Designing a minibinder against a DUF4913 domain-containing protein

The target is a DUF4913 domain-containing protein from Actinomyces.

Target sequence: MSGKQQDPPPLQFPTLETFVSGLIAVIYELPTDRSQTITWCPKWWLHDGAVFRLTALWQAWENMHVNEGPQAAAKWLTFYADPIMDRLLRQDGPFASCTSDRGHEPERPHQDAKLPCTPPPEGLFTPREL

Starting binder sequence: MPWKYSKKGLELIVDIMERMVEEAGKRGELSPEAVRALKELIEEKKRGEIDIDVIIEINDAANRYFKSR

This is the structural model for those sequences.
Amino acid sequence: MSGKQQDPPPLQFPTLETFVSGLIAVIYELPTDRSQTITWCPKWWLHDGAVFRLTALWQAWENMHVNEGPQAAAKWLTFYADPIMDRLLRQDGPFASCTSDRGHEPERPHQDAKLPCTPPPEGLFTPREL
Amino acid sequence: MPWKYSKKGLELIVDIMERMVEEAGKRGELSPEAVRALKELIEEKKRGEIDIDVIIEINDAANRYFKSR
Repeated sequence: MSGKQQDPPPLQFPTLETFVSGLIAVIYELPTDRSQTITWCPKWWLHDGAVFRLTALWQAWENMHVNEGPQAAAKWLTFYADPIMDRLLRQDGPFASCTSDRGHEPERPHQDAKLPCTPPPEGLFTPREL
Repeated sequence: MPWKYSKKGLELIVDIMERMVEEAGKRGELSPEAVRALKELIEEKKRGEIDIDVIIEINDAANRYFKSR
């Protein structure tokens, strides 16, 4: 690795899809019993909320692979992956209308009201340098 | 939570951790003695059931050998 120390190493998972299929989907088992209240979508990439969160997990994994090492794997799993997967797989998560069996169903709810925001006074927040 | 870690998934993570140990050794971040010790620990754990506590144990062992920043 001598002359290539300064080049970024290749990604372990070159795309989000390879990360999800090769690591996330391998780590987590859903119950086969349909009485459980968690769900997954085989077409997870159609869900913006899932894609955003899985992308954050993927980037964190790749950063750990490059910049830390095996001592960070338990942290990544328990502090980052587990809470994100808990949120994604919940009955009220981004896959709420989907199942592993029936596949993707477009979520067309009446429950997507945004959190309201009142603009702050002008100048209260300034862009961060750098 | 109703999900569980799959046995295959935890084994995959341990395999990846072992490769990271080897790569850290090649980069000089771990001594050859540390690489050998960590790989022996990993081999020992692979002979039994791999659960989350195994991953934490390997992580803690690796922390003891890595150089601090």

All structures and binding outcomes described here are computed predictions, and none comes from an experiment.

What does G9A+L10F do to the starting binder, the first parent, where G9 grazes target V26 and I27 and L10 grazes target L77?

Predicted affinity decreases sharply, and the binder can no longer be placed reliably on the target. Both changes add bulk to its first helix, so crowding is plausible, though either could be responsible.

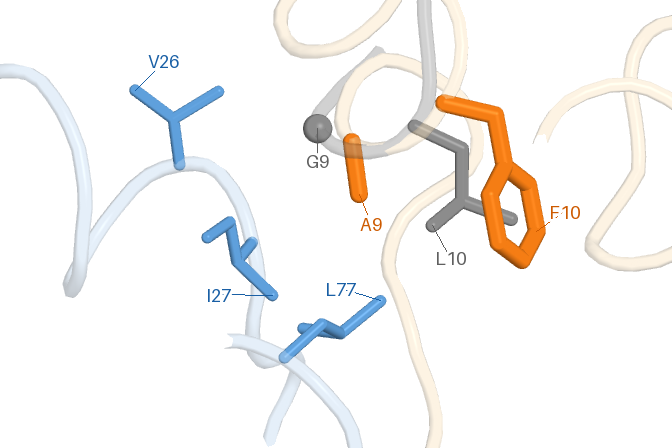
G9A+L10F near target V26, I27 and L77, with old side chains in gray, new ones in orange and target residues in blue. In every panel, a dashed line is a polar contact in that particular model; the discussion ignores those that don't recur across predictions.

Binder L12 rests against target L23 and V26, E23 brushes target H65, and I55 and A62 meet target A74 and Q71, respectively. How does L12M+E23D+I55E+A62M fare?

It brings a large decrease in predicted affinity. M12 and E55 keep the same partners, M62 adds target P70, and the shorter D23 has no lasting contact. Putting a charge beside nonpolar target A74 may be part of the cost.

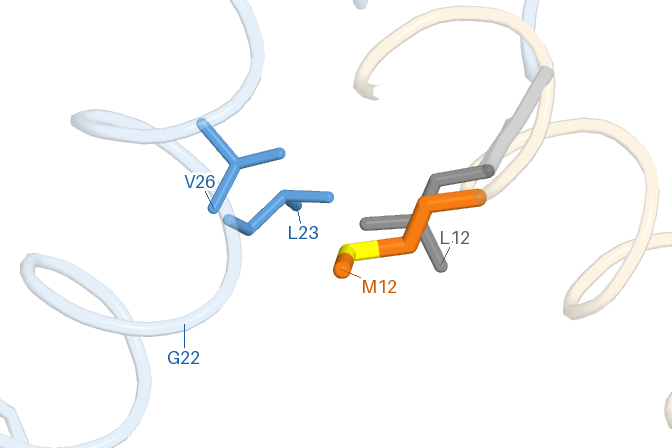
L12M beside target G22, L23 and V26.

What about L10K+L12M, replacing the leucine that skims target L77 and the one that lies against target L23 and V26?

Predicted affinity decreases. K10 makes no stable contact, M12 keeps the leucine's partners, and binder A62 gains target P70. Leucine may suit this nonpolar patch better than charged lysine or flexible methionine, but the step does not separate the two changes.

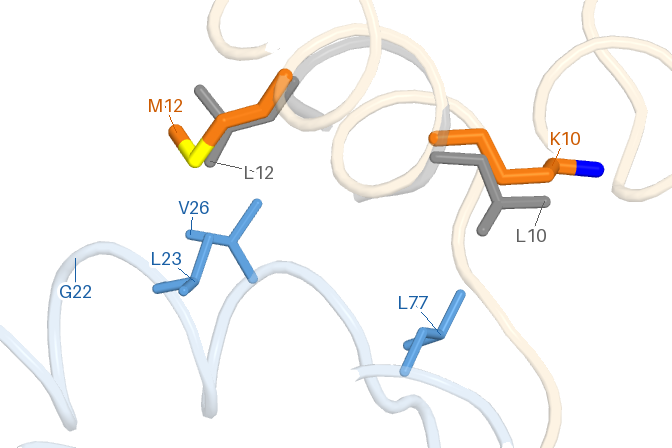
L10K+L12M with target G22, L23, V26 and L77.

Binder S6 hydrogen-bonds to the backbone of target V26 and I27 and touches target E29, while binder I56 just reaches target A74. What follows from S6Y+I56Y?

Predicted affinity decreases greatly, with no dependable model of the complex. Serine is small enough to sit close against another chain's backbone, and a tyrosine ring may force the chains apart. I56Y could also contribute.

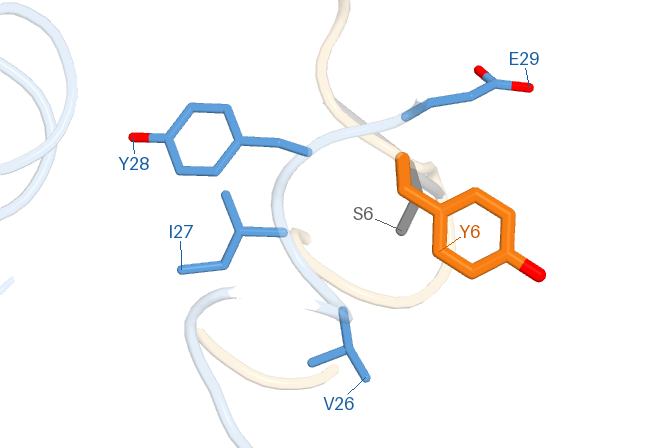
S6Y beside target V26, I27, Y28 and E29.

In the binder's opening loop, P2 touches target I38, and W3 lies against target Y28, D82, D86 and L89, hydrogen-bonding to D86. What is the effect of P2A+W3F?

The result is a decrease in predicted affinity. A2 only brushes target P31 and I38, and F3 loses the L89 contact and the hydrogen bond. Phenylalanine is smaller than tryptophan and lacks its ring NH, which may explain part of the loss.

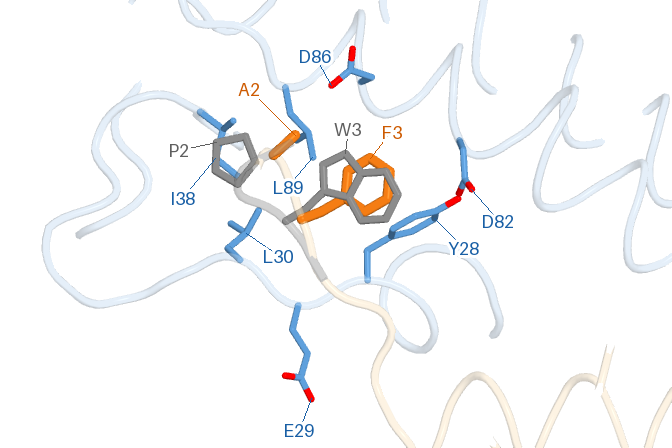
P2A+W3F among target Y28, I38, D82, D86 and L89.

Binder M17 contacts target P70 and A73, E23 grazes target H65, N59 meets target Q71 and A74 and bonds to the Q71 backbone, and R69 has no regular partner. How does M17D+E23N+N59Q+R69S compare with the parent?

Predicted affinity decreases. D17 keeps only P70, N23 and S69 make no lasting contact, and Q59 bonds instead to the backbone of target A74 and K75. A short, charged aspartate probably covers nonpolar surface poorly, though the other changes may share the cost.

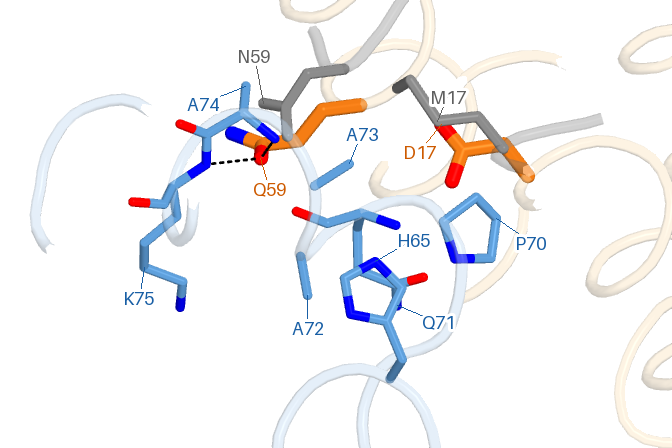
M17D and N59Q with target P70, Q71, A73, A74 and K75.

Binder Y5 nestles among target I27, Y28, L77 and D82 and hydrogen-bonds to D82, while binder N63 touches target Q71. What happens with Y5A+N63L?

A steep decrease in predicted affinity follows, and the binding arrangement becomes uncertain. Alanine removes both the ring that covers nonpolar surface and the hydroxyl that pairs with the acid, making Y5A the likelier cause.

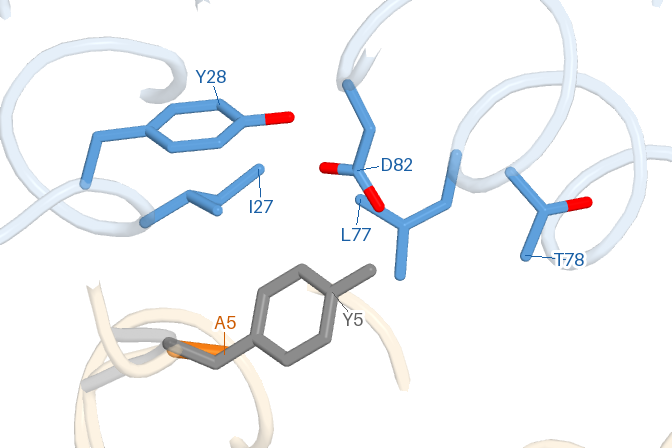
Y5A with target I27, Y28, L77, T78 and D82.

And M1V+Y5A, which pairs that tyrosine change with replacing the methionine next to target D86?

Again predicted affinity decreases sharply, and no trustworthy complex emerges. Y5A is common to both steps, which strengthens the inference that this tyrosine anchors the binder's loop.

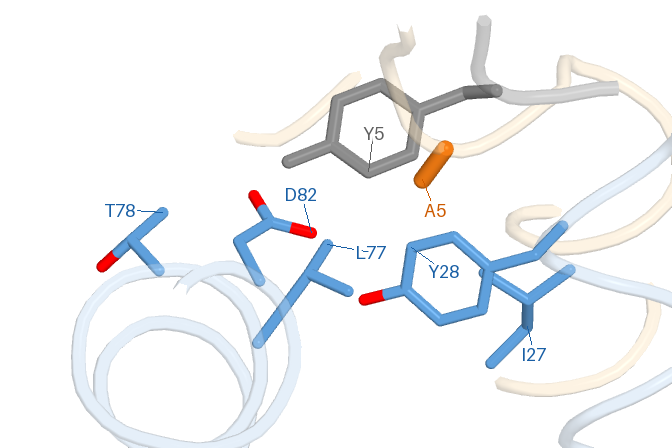
Y5A facing target I27, Y28, L77 and D82.

What does W3F+A62I do, given that binder W3 sits against target Y28, D82, D86 and L89, and binder A62 against target Q71?

Predicted affinity decreases. F3 keeps those neighbors but cannot hydrogen-bond to D86 through its ring, and I62 adds target P70. Elsewhere, binder I13 gains target W61 and binder M17 loses P70. The missing bond is a plausible cause, since it also vanishes with P2A+W3F.

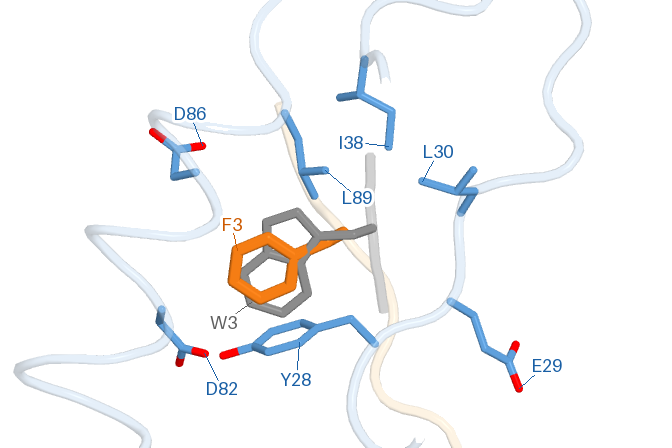
W3F surrounded by target Y28, D82, D86 and L89.

Binder M1, P2 and A62 touch target D86, I38 and Q71, respectively, and binder M20 lies against target M64, H65, G69 and P70. What comes of M1Q+P2S+M20W+A62I?

Predicted affinity increases, and this design becomes the parent. W20 spreads across target Q12, W61, H65, P70, A72 and A73, hydrogen-bonding to H65. Q1 only grazes D86, S2 keeps I38, and I62 touches P70 and Q71. Nearby, binder I13 gains target W61, binder E23 bonds to H65, and binder A24 reaches P70, while binder M17 loosens from P70 and A73.

The broad tryptophan ring is the likeliest source of the gain, as it offers both surface and a hydrogen-bond donor, but it is not tested alone.

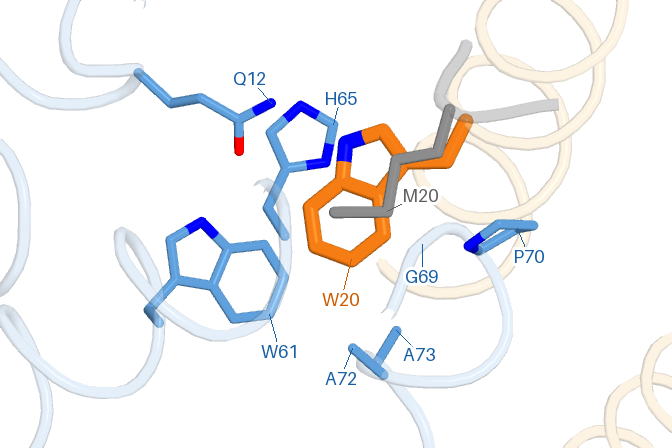
M20W with target Q12, W61, H65, P70, A72 and A73.

In this parent, Y5 still lies among target I27, Y28 and L77 and bonds to target D82, while K8 lightly touches target V26. How does Y5F+K8I turn out?

Predicted affinity decreases greatly, leaving the binder without a reliable placement. Phenylalanine keeps the ring but drops the hydroxyl, which suggests that the bond to D82 matters, although K8I cannot be excluded.

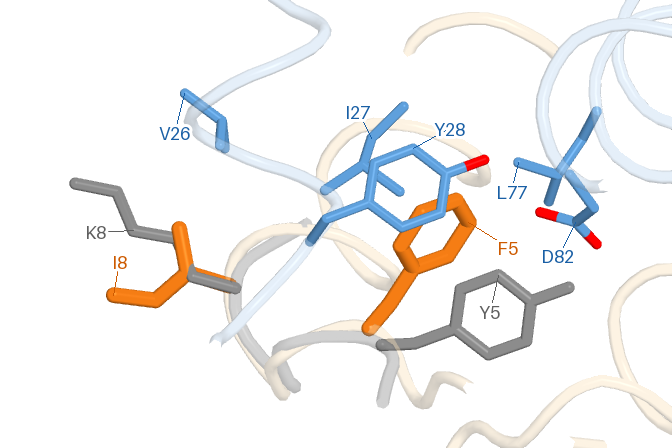
Y5F+K8I laid onto the parent's pose, near target V26, I27, Y28, L77 and D82.

What if S6I+N59P replaces the serine bonded to the backbone of target V26 and I27, along with the asparagine against target Q71 and A74?

There is a large decrease in predicted affinity, and the complex cannot be modelled with confidence. Branched isoleucine lacks serine's hydroxyl and may crowd the target backbone, as tyrosine may at this position. Proline, having no backbone NH, could also disrupt the binder's third helix.

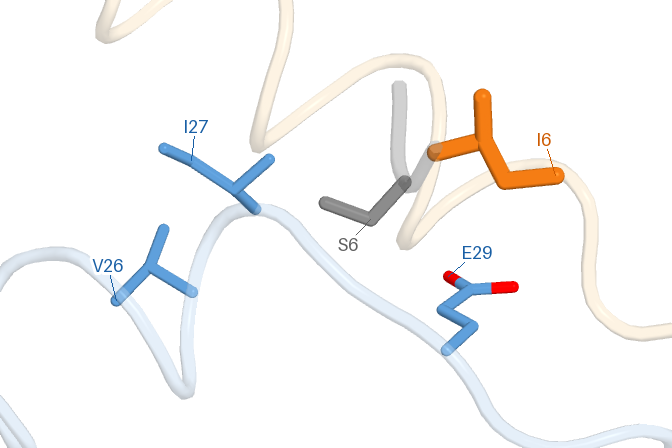
S6I overlaid on the parent's pose, beside target V26, I27 and E29.

Binder L10 skims target L77, and binder E23 now hydrogen-bonds to target H65. Where does L10F+E23L lead?

Predicted affinity decreases steeply, and no convincing bound structure appears. A leucine side chain cannot keep the bond to H65. L10F also features in the earlier loss with G9A, so either change may be to blame.

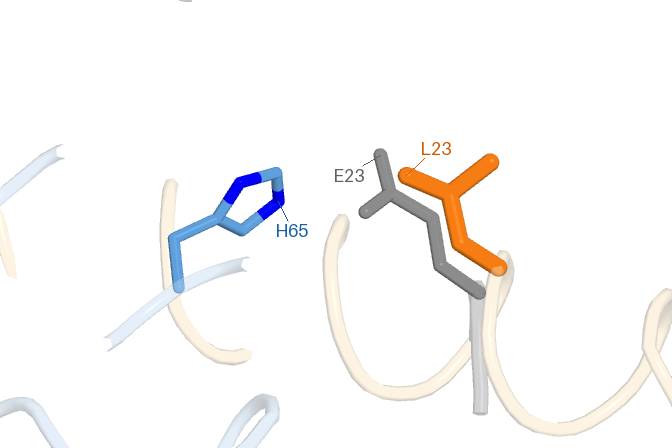
E23L next to target H65.

How does the parent respond to I13M+F66Y, where I13 contacts target I27 and W61, and F66 contacts target P70?

Its predicted affinity increases, and both changes are carried forward. M13 keeps the isoleucine's partners and extends to target A73 and L77, while Y66 stays on P70. The longer, unbranched methionine seems to fill this nonpolar space more fully, though the tyrosine may help too.

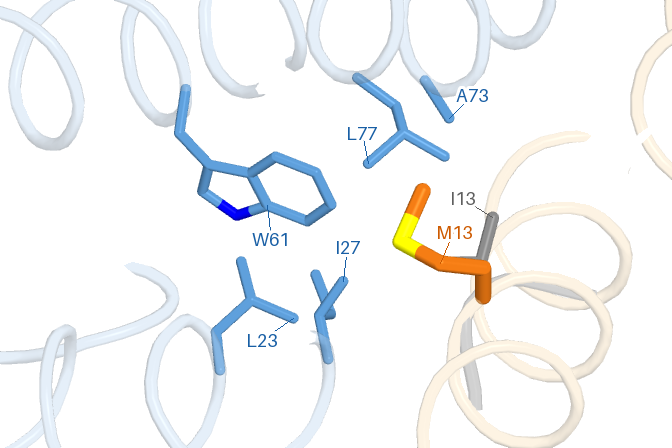
I13M among target L23, I27, W61, A73 and L77.

With binder S2 against target I38, and binder M13 amid target I27, W61, A73 and L77, what does S2W+M13N do?

It causes a sharp decrease in predicted affinity, and the binder's position is left in doubt. Short, polar asparagine is probably a poor match for the hydrophobic surroundings of M13, and tryptophan may be too large for position 2.

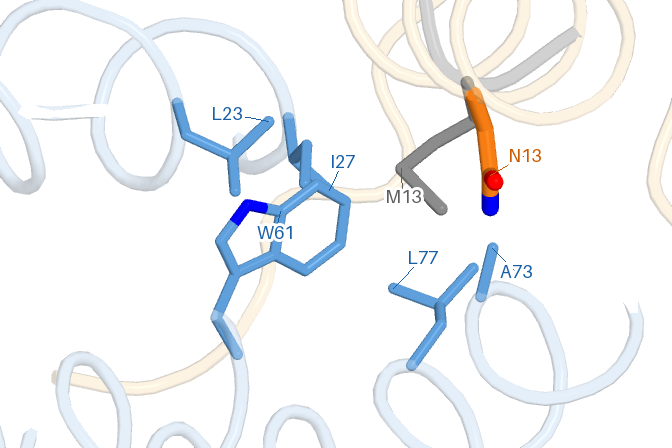
M13N placed on the parent's pose, with target L23, I27, W61, A73 and L77.

Binder S2 meets target I38, K7 brushes target E29, G9 grazes target V26 and I27, and I62 rests on target P70 and Q71. What is the result of S2Y+K7N+G9M+I62H?

Predicted affinity decreases greatly, with no credible complex to inspect. The cause cannot be singled out, but a large ring at position 2 and a side chain at position 9 both echo earlier losses, suggesting limited room there.

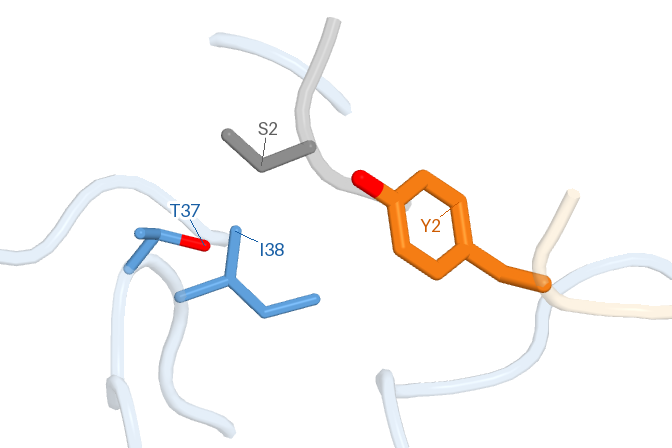
S2Y superimposed on the parent's pose, near target T37 and I38.

Binder W3 contacts target Y28, D82 and L89, and M13 contacts target I27, W61, A73 and L77. Binder M17 only skims target P70, A73 and A74, as N63 does target Q71. What about W3F+M13L+M17E+N63T?

The decrease in predicted affinity is large. L13 loses A73 and L77, F3 keeps its neighbors and adds target D86, E17 settles against A73, and T63 remains marginal. Binder I52 gains L77, but binder S2 loses target I38 and binder W20 loses target A72 and A73. Thinner nonpolar packing, with a new charge beside it, may account for the result.

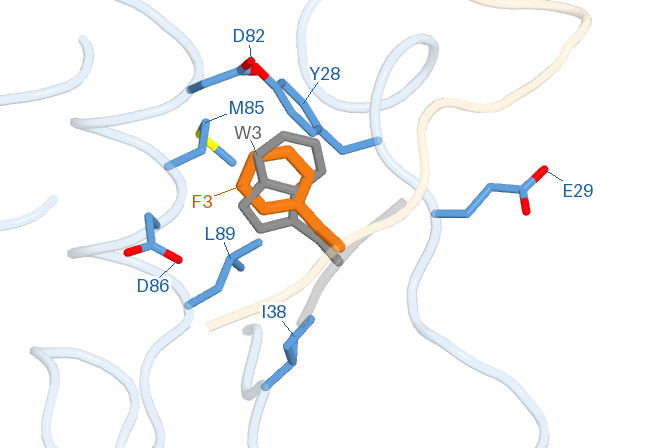
W3F with target Y28, D82, M85, D86 and L89.

What happens with K26R+D51T, at two binder positions that have no lasting contact with the target?

Predicted affinity increases, and both changes are kept. Neither new residue engages the target steadily. Binder N63 gains target Q71, while binder V21 and I55 lose target P70 and A74, respectively. These contacts do not explain the gain.

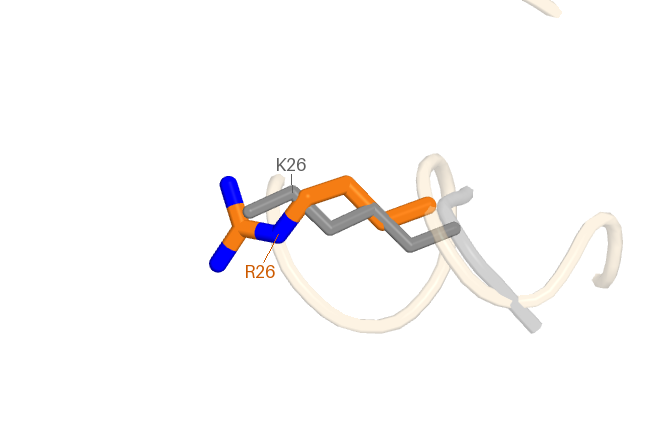
K26R, with no target residue close enough to be drawn.

The best design overall carries M1Q+P2S+I13M+M20W+K26R+D51T+A62I+F66Y. Its predicted affinity is far above that of the start, and its interface is modelled with confidence.

Final binder sequence: QSWKYSKKGLELMVDIMERWVEEAGRRGELSPEAVRALKELIEEKKRGEITIDVIIEINDAINRYYKSR

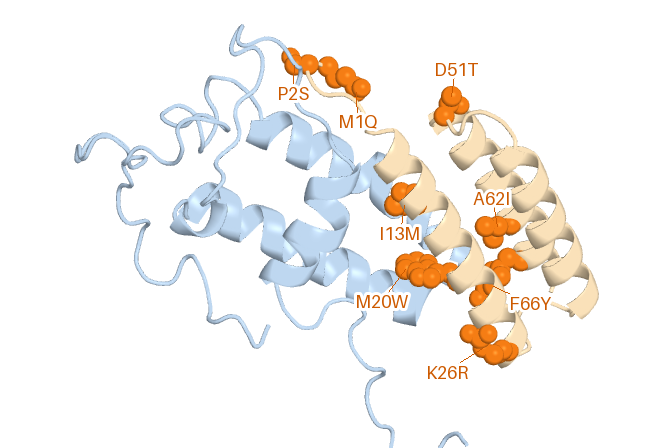
The whole final complex, with the target in pale blue, the binder in pale orange and side chains that differ from the start as orange spheres.

What, then, does this target want from a binder?

The predictions favor an opening loop in which binder K4 and S6 pair with the backbone of target E29 and I27. Beside them they favor aromatic side chains that also donate hydrogen bonds: W3 to target D86, and Y5 to target D82.

Along the binder's first helix, they favor nonpolar side chains: L12 against target L23 and V26, a long, flexible M13 reaching target I27, W61, A73 and L77, and I16 against target W61. A broad W20 covers target W61, H65 and P70 and, in the final model, bonds to target Q12, while binder E23 bonds to H65. From the third helix, I62 and Y66 cover target P70 and Q71, with polar N59 and N63 also meeting Q71.

The predictions argue against removing the donors at binder positions 3 and 5, enlarging S6 or G9, placing large rings at 2 or 10, putting polar or acidic side chains at 13 or 17, giving up E23, or introducing proline into the third helix. Because every step combines changes, these preferences for individual positions remain inferences.